Reading a nanobody against the protein component of ribonuclease P

The site poses a mixed chemical problem. The target is the ribonuclease P protein component from Chitinophagaceae, a partner of the RNA that trims the leading ends of precursor tRNAs. Its surface here has a greasy patch (I22, F26, I40, F100 and I102) bordered by positive charge (R19, K38, R60, R68 and K72), with a polar loop, T57 to Q61, alongside. A binder has to cover the grease and answer the charge at once.

Target sequence: MTAIKSPHSYGKKEKLKSRKQIGQLFSAGKTIVAFPLKAIYAWQQDAEETVQAGVTTSSRQFKKAVDRNRVKRILREAYRLNKPVLIESLQQKEKKLIIFFIFLGKELPVFEEVNDKMKYVLGKLVKEVVKISADETTATGT

The binder is a nanobody, numbered simply by position along the chain shown.

Starting nanobody: QVQLVESGGGLVQAGGSLRLSCAASGSTDTIVFMGWYRQAPGKQRELVAAILDDEIIIYADSVKGRFTLSRDNAKNTVYLQMNSLKPEDTAVYYCNVYGEGNYWGQGTQVTVSS

This is the structural model for those sequences.
Amino acid sequence: MTAIKSPHSYGKKEKLKSRKQIGQLFSAGKTIVAFPLKAIYAWQQDAEETVQAGVTTSSRQFKKAVDRNRVKRILREAYRLNKPVLIESLQQKEKKLIIFFIFLGKELPVFEEVNDKMKYVLGKLVKEVVKISADETTATGT
Amino acid sequence: QVQLVESGGGLVQAGGSLRLSCAASGSTDTIVFMGWYRQAPGKQRELVAAILDDEIIIYADSVKGRFTLSRDNAKNTVYLQMNSLKPEDTAVYYCNVYGEGNYWGQGTQVTVSS
Repeated sequence: MTAIKSPHSYGKKEKLKSRKQIGQLFSAGKTIVAFPLKAIYAWQQDAEETVQAGVTTSSRQFKKAVDRNRVKRILREAYRLNKPVLIESLQQKEKKLIIFFIFLGKELPVFEEVNDKMKYVLGKLVKEVVKISADETTATGT
Repeated sequence: QVQLVESGGGLVQAGGSLRLSCAASGSTDTIVFMGWYRQAPGKQRELVAAILDDEIIIYADSVKGRFTLSRDNAKNTVYLQMNSLKPEDTAVYYCNVYGEGNYWGQGTQVTVSS
């Protein structure tokens, strides 16, 4: 029995909240950079969803909470709108990943700038996914 | 570039306490993650405690309730107060700072004798 989700939804189970997963990403995650956007990711076959994603920015760059929350909303929206191709490619390869998007810019972005960089970052990640051989095994656990 | 200065490790009896500190300097404006990992002999490095977004404090399940992470905003310094220490807490503790780059301290030994 398979439930089909909207390709643009971004529910609670798709958000990266696990302390262990966050620790793994900041310790040894792989990176893709398209300034002012940085993504760190790792393959995670025991993840609950095909992709679990989180977003962050520095409070040192943005002193006001309202500004930080605006940056985070822009990141989440850009991810939500651009994720379907990544999710489809991961499902075709039977892979799962965890990912964290970091905004490194010093000024409040406009959505269109972040959206363009998100398309680029996820496009590069799709290229990494399609390179995965169907014969490669994913280690279970750690 | 970010420079890290760690302090506070040592030898302590089970049930005792230690306080670790890590001061970051240099290009700190992009920091989004700051905290502590530990690595025991023969084990993989694991997250102990960290602050994300300067708002969200994360603890490993094994230390929750015993360890407290705090920070001094003026000094770019994070502290790990480690209470009720157990021999299982014996490890090298590493400060980690993540932002435009990924920076690690040299590590400080914590040894808990029974």

Everything below, structures and binding changes alike, is computed; no measurement has confirmed any of it.

In the starting model, the binder's V32, F33, L52 and Y98 cover the greasy patch, while its D53, D54 and E55 pair with the target's K72, R60 and R68. Each candidate changes the running best, which at first is this starting nanobody.

The first candidate carries D54→Y and I58→T, both in CDR2. Set against the running best, the double variant is predicted to be a weaker binder of the target. D54 hydrogen-bonds to the target's S59 and forms a salt bridge with R60; Y54 still rests against S59 but loses both polar links. At 58, isoleucine lies against R19 and I22, while the smaller, more polar threonine keeps only R19. Both losses plausibly hurt, but the pair cannot be separated. The starting design remains the running best.

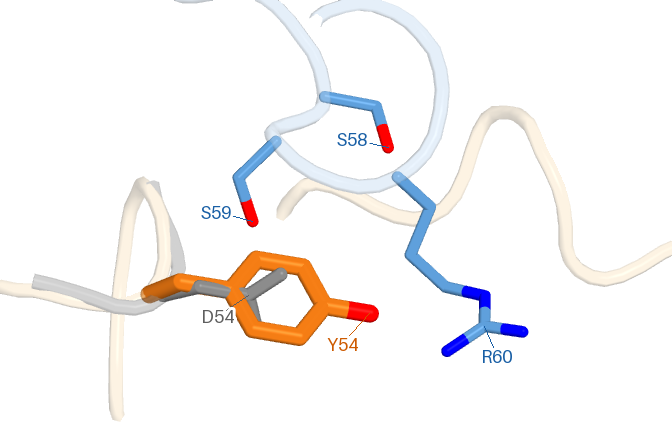
D54→Y beside the target's S58, S59 and R60, with the old side chain in gray, the new one in orange and the target's residues in blue. Dashes in these pictures mark polar contacts in a single prediction; only those that persist from model to model count as bonds in the text.

The next candidate changes I58→L alone. If I had to sum up its predicted effect in a word, it'd be better. Leucine touches the same two target residues as isoleucine did, R19 and I22, so the contacts don't explain the gain. They do show that a greasy side chain of the same size, branched differently, is at home here. L58 is carried forward.

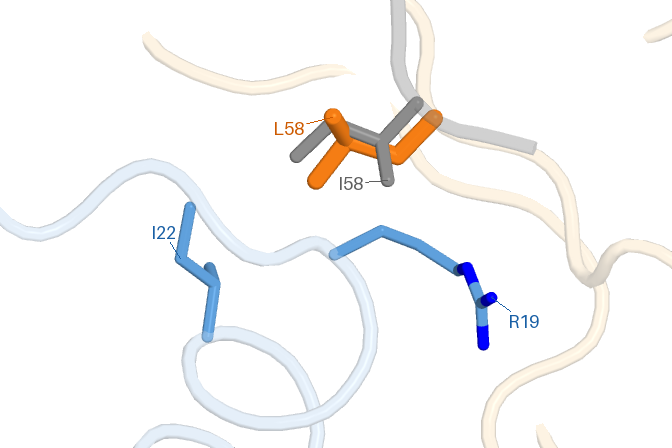
I58→L beside the target's R19 and I22.

Now L52→I, also in CDR2. Summary for the modelled change: a large setback. L52 sits against F26 and F100 in the greasy patch; I52 touches I22 instead and gives up both aromatic rings. The two side chains are equally greasy, so the likely problem is shape: isoleucine branches closer to the backbone and seems not to reach the same place. The running best keeps L52.

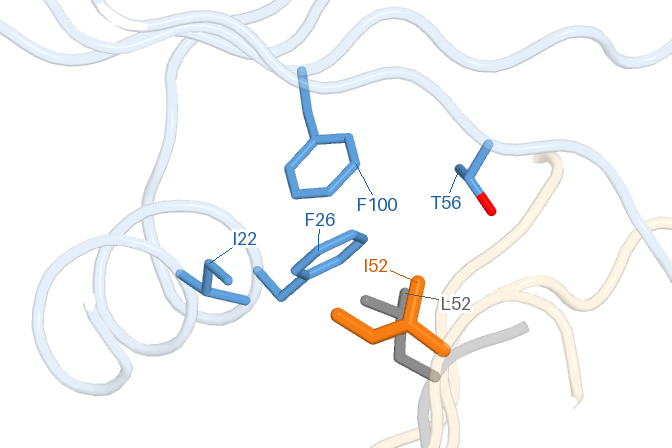
L52→I beside the target's I22, F26, T56 and F100.

The neighboring position comes next, with D53→S. This variant is predicted to be a stronger binder than the running best. D53 forms a salt bridge with K72. S53 gives that up, but its side chain hydrogen-bonds to T56 and to the backbone of T57. A plausible reading is that a small polar group suits this spot better than a charge does. S53 joins L58 in the running best.

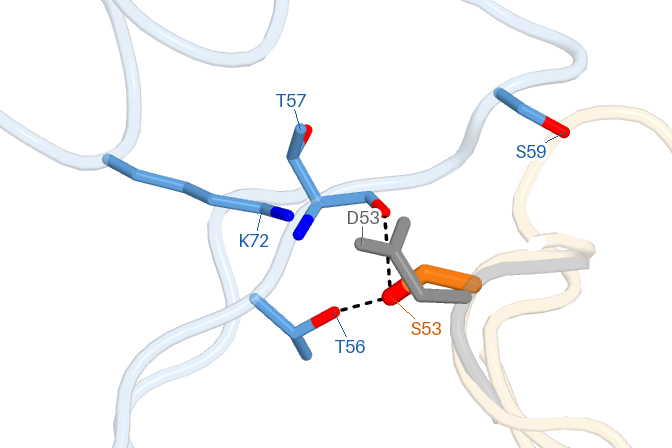
D53→S beside the target's T56, T57, S59 and K72.

The following candidate pairs T28→E in CDR1 with D54→W in CDR2. In a word, the prediction is worse. T28 only grazes R60, and E28 has no lasting contact at all. D54 loses its hydrogen bond to S59 and its salt bridge with R60, leaving W54 in light touch with both. Binder residues I31 and K75 also lose contacts with R60. The bulky, uncharged tryptophan probably cannot replace the acid, though the share owed to T28→E is unknown. The running best stands.

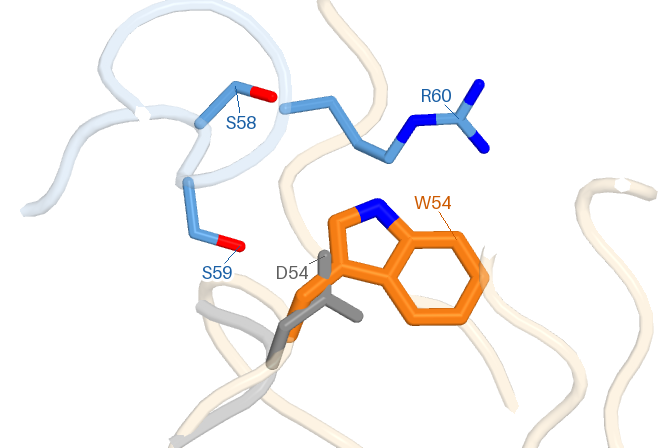
D54→W beside the target's S58, S59 and R60.

L52→I returns, this time on the background holding L58 and S53. Summary for the change: again a large predicted setback. As before, the side chain leaves F26 and F100 for I22. This time S53 also loses its hydrogen bond to T56, and D54 its salt bridge with R60. The same result on two backgrounds strengthens the inference that this spot needs leucine's shape. L52 stays.

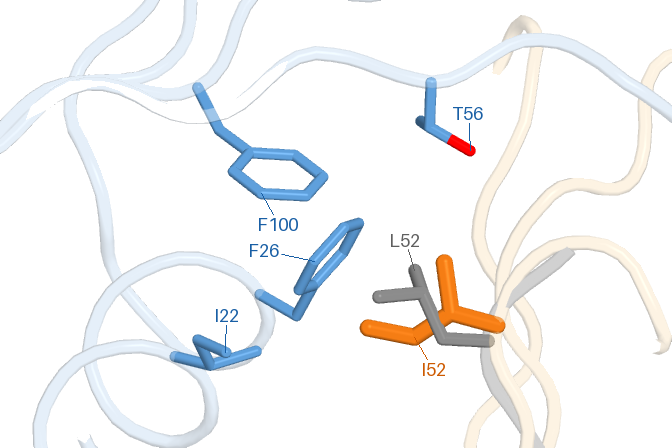
L52→I, on the later background, beside the target's I22, F26, T56 and F100.

The next candidate joins S53→N to Y98→N, the second in CDR3. Against the running best, the double variant is predicted to bind more weakly. N53 trades the links to T56 and T57 for one to the backbone of S59. Y98 lies over F26, K38, I40 and I102 and hydrogen-bonds to K38; N98 keeps only F26, though it gains a hydrogen bond to that residue's backbone. The smaller side chain covers less grease, but either change could be responsible. Neither is kept.

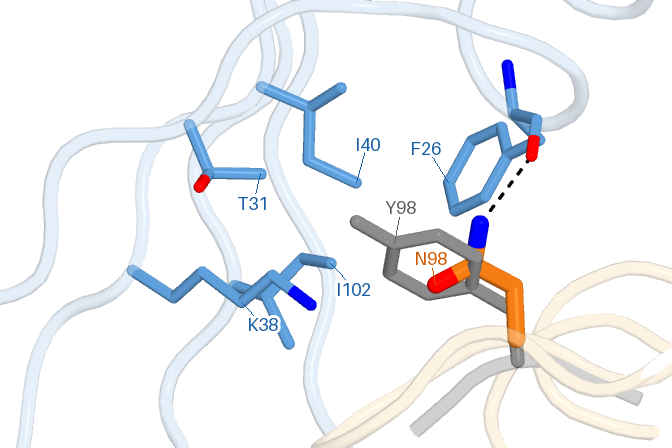
Y98→N beside the target's F26, T31, K38, I40 and I102.

In CDR1, T30→D is a single change. If I had to choose one word for the prediction, it'd be worse, and by a wide margin. T30 only brushes S58, Q61 and L104, and D30 still brushes the first two. Nearby, S53 loses its hydrogen bond to T56. These small shifts hardly account for so large a drop; perhaps the new negative charge is poorly placed beside uncharged neighbors. T30 stays.

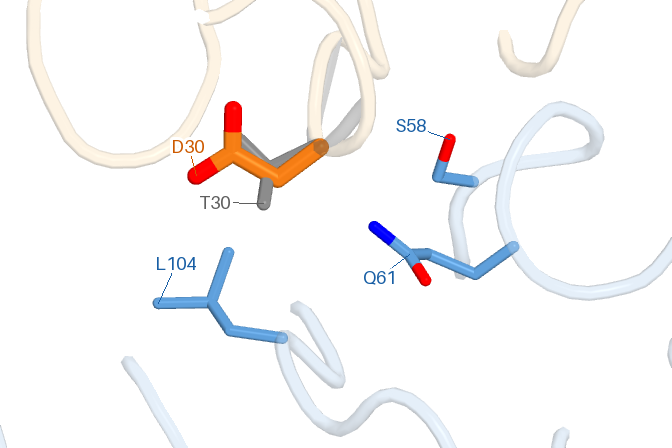
T30→D beside the target's S58, Q61 and L104.

M34→Q, at the end of CDR1, follows. Summary for the change: neutral, as far as the model can tell. M34 barely meets R60, while Q34 hydrogen-bonds to it. Meanwhile K75 loses its own backbone hydrogen bond to R60, so one link may simply offset the other. The running best keeps M34.

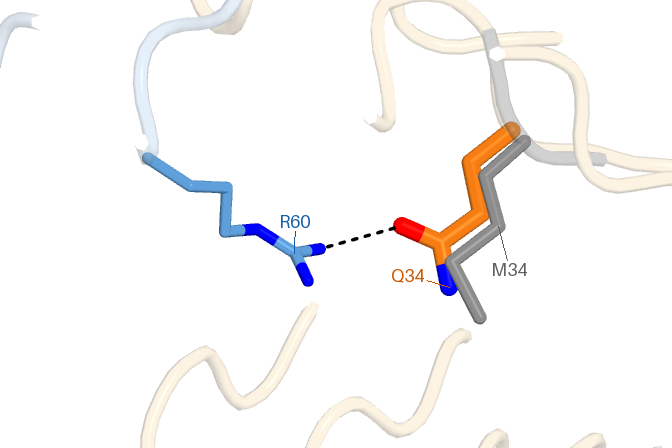
M34→Q beside the target's R60.

Y59→L, in CDR2, is predicted to be an equivalent binder to the running best. The contact here is a hydrogen bond from the binder's backbone to R19, and it survives the change. That fits a position where the side chain matters little. Y59 is retained.

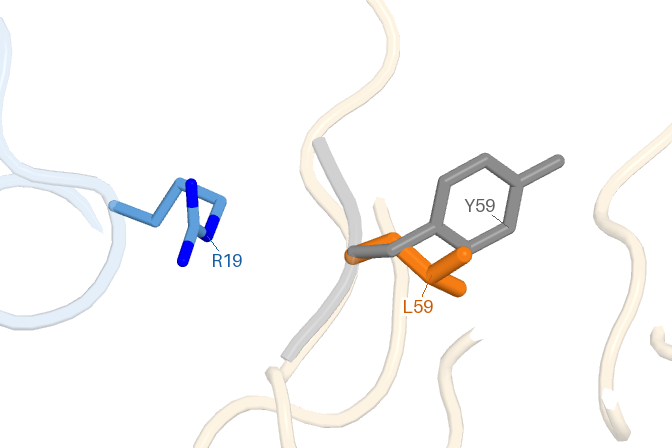
Y59→L beside the target's R19.

Back in CDR3, Y98→M is tried alone. The word for its predicted effect is worse. M98 still covers F26 and I40 but loses the contacts with K38 and I102, including the hydrogen bond to K38. Methionine is greasy enough for the patch, but it has no group to replace the tyrosine's hydroxyl. Y98 remains.

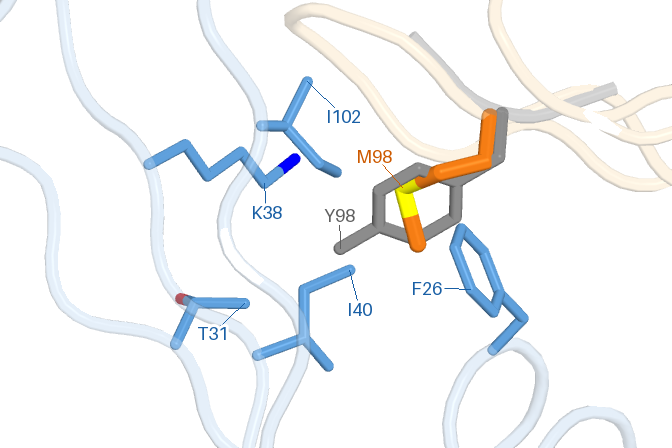
Y98→M beside the target's F26, T31, K38, I40 and I102.

The next candidate combines D29→L in CDR1 with Y98→L. Summary for the pair: a large setback by prediction. D29 hydrogen-bonds through its backbone to S58 and rests on Q61; L29 holds neither. L98 only grazes the patch that tyrosine covered and cannot hydrogen-bond to K38. Both sites lose contacts, so the blame cannot be divided. The running best is unchanged.

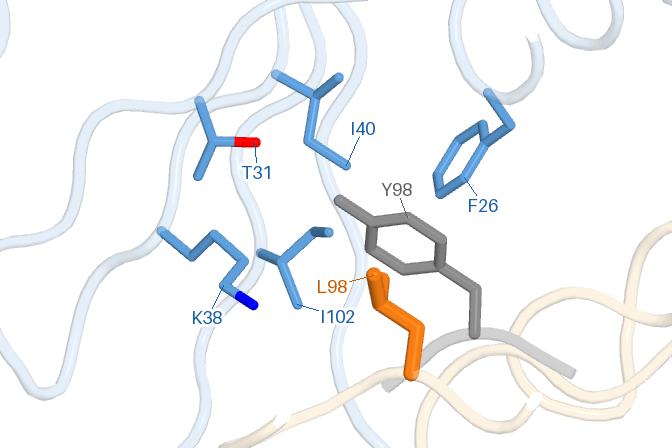
Y98→L beside the target's F26, T31, K38, I40 and I102.

Y98→F is a sharper test, since it removes only the hydroxyl. The variant is predicted to be a much weaker binder than the running best. F98 covers the same four target residues, but the hydrogen bond to K38 is gone. Y59 and D61 also lose their links to R19. The likely lesson is that grease alone is not enough at 98; the side chain needs a polar partner too. Y98 stays.

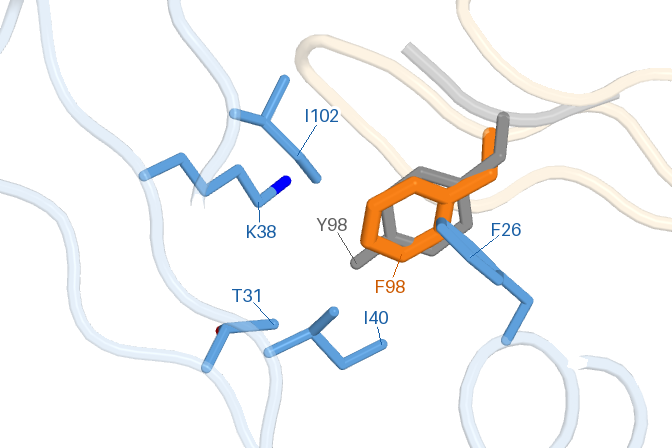
Y98→F beside the target's F26, T31, K38, I40 and I102.

Another double candidate pairs M34→E with Y98→N. In a word, the prediction is better. E34 forms a salt bridge with R60, which M34 barely met, while D54 gives up its own. N98 again trades wide coverage for a hydrogen bond to the backbone of F26. The acid facing R60 is a reasonable source of the gain, but neither change was tried alone on this background, so the credit stays shared. E34 and N98 enter the running best.

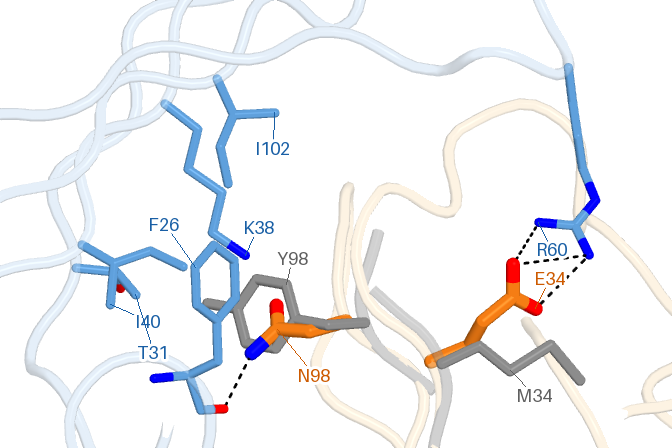
M34→E and Y98→N beside the target's F26, T31, K38, I40, R60 and I102.

Finally comes F33→I, in CDR1. Summary for the change: a large setback, again by prediction. I33 keeps F26 and even adds T56 and I102, so direct contact doesn't explain the loss. Elsewhere, D29 loses its backbone hydrogen bond to S58, and Y37 its link to the backbone of S27. Losing the flat aromatic ring may disturb the surrounding fit. F33 stays.

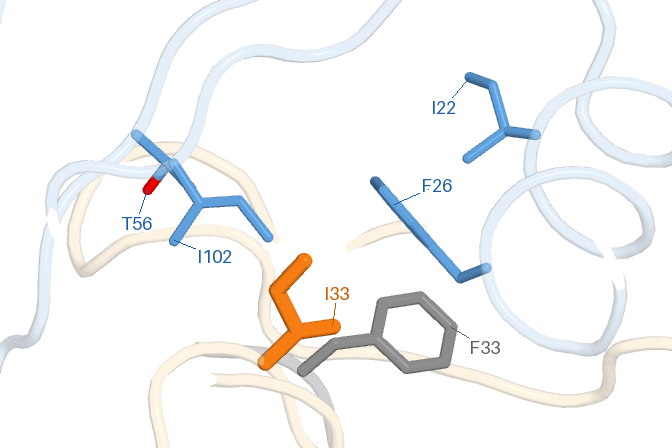
F33→I beside the target's I22, F26, T56 and I102.

The overall best is therefore the starting nanobody with M34→E, D53→S, I58→L and Y98→N, predicted to bind far better than the start.

Final nanobody: QVQLVESGGGLVQAGGSLRLSCAASGSTDTIVFEGWYRQAPGKQRELVAAILSDEIILYADSVKGRFTLSRDNAKNTVYLQMNSLKPEDTAVYYCNVNGEGNYWGQGTQVTVSS

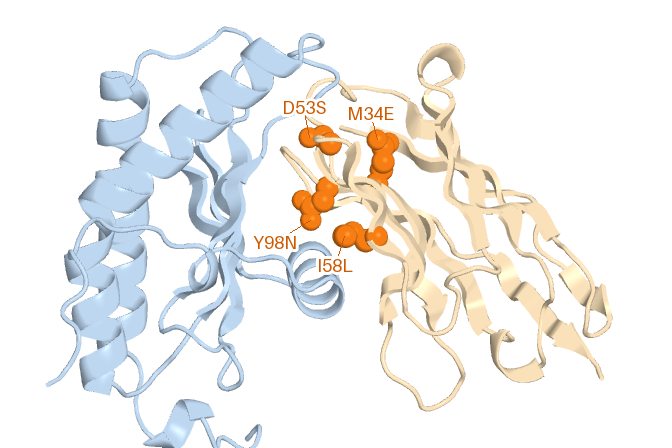
The whole final complex, with the target in pale blue, the binder in pale orange and the changed side chains as orange spheres.

What does this target want from a binder? The predictions favor leucine at 52, against F26 and F100, and phenylalanine at 33, against F26; isoleucine fails at both. Position 58 favors a greasy side chain, leucine over isoleucine, against R19 and I22. Position 53 favors a small hydrogen-bonding serine near T56 and T57. An acid at 54 looks worth keeping: in the final model D54 pairs with K72, and both aromatic replacements came out worse, though always with a second change. E55, facing R68, was never varied. At 34, glutamate can pair with R60, but its gain came alongside N98. At 98, the greasy replacements all did worse, one of them in a pair, while asparagine went both ways depending on its partner; a side chain that can hydrogen-bond seems the safer choice. Avoid an acid at 30, and don't assume that positive charge nearby makes every new negative charge welcome.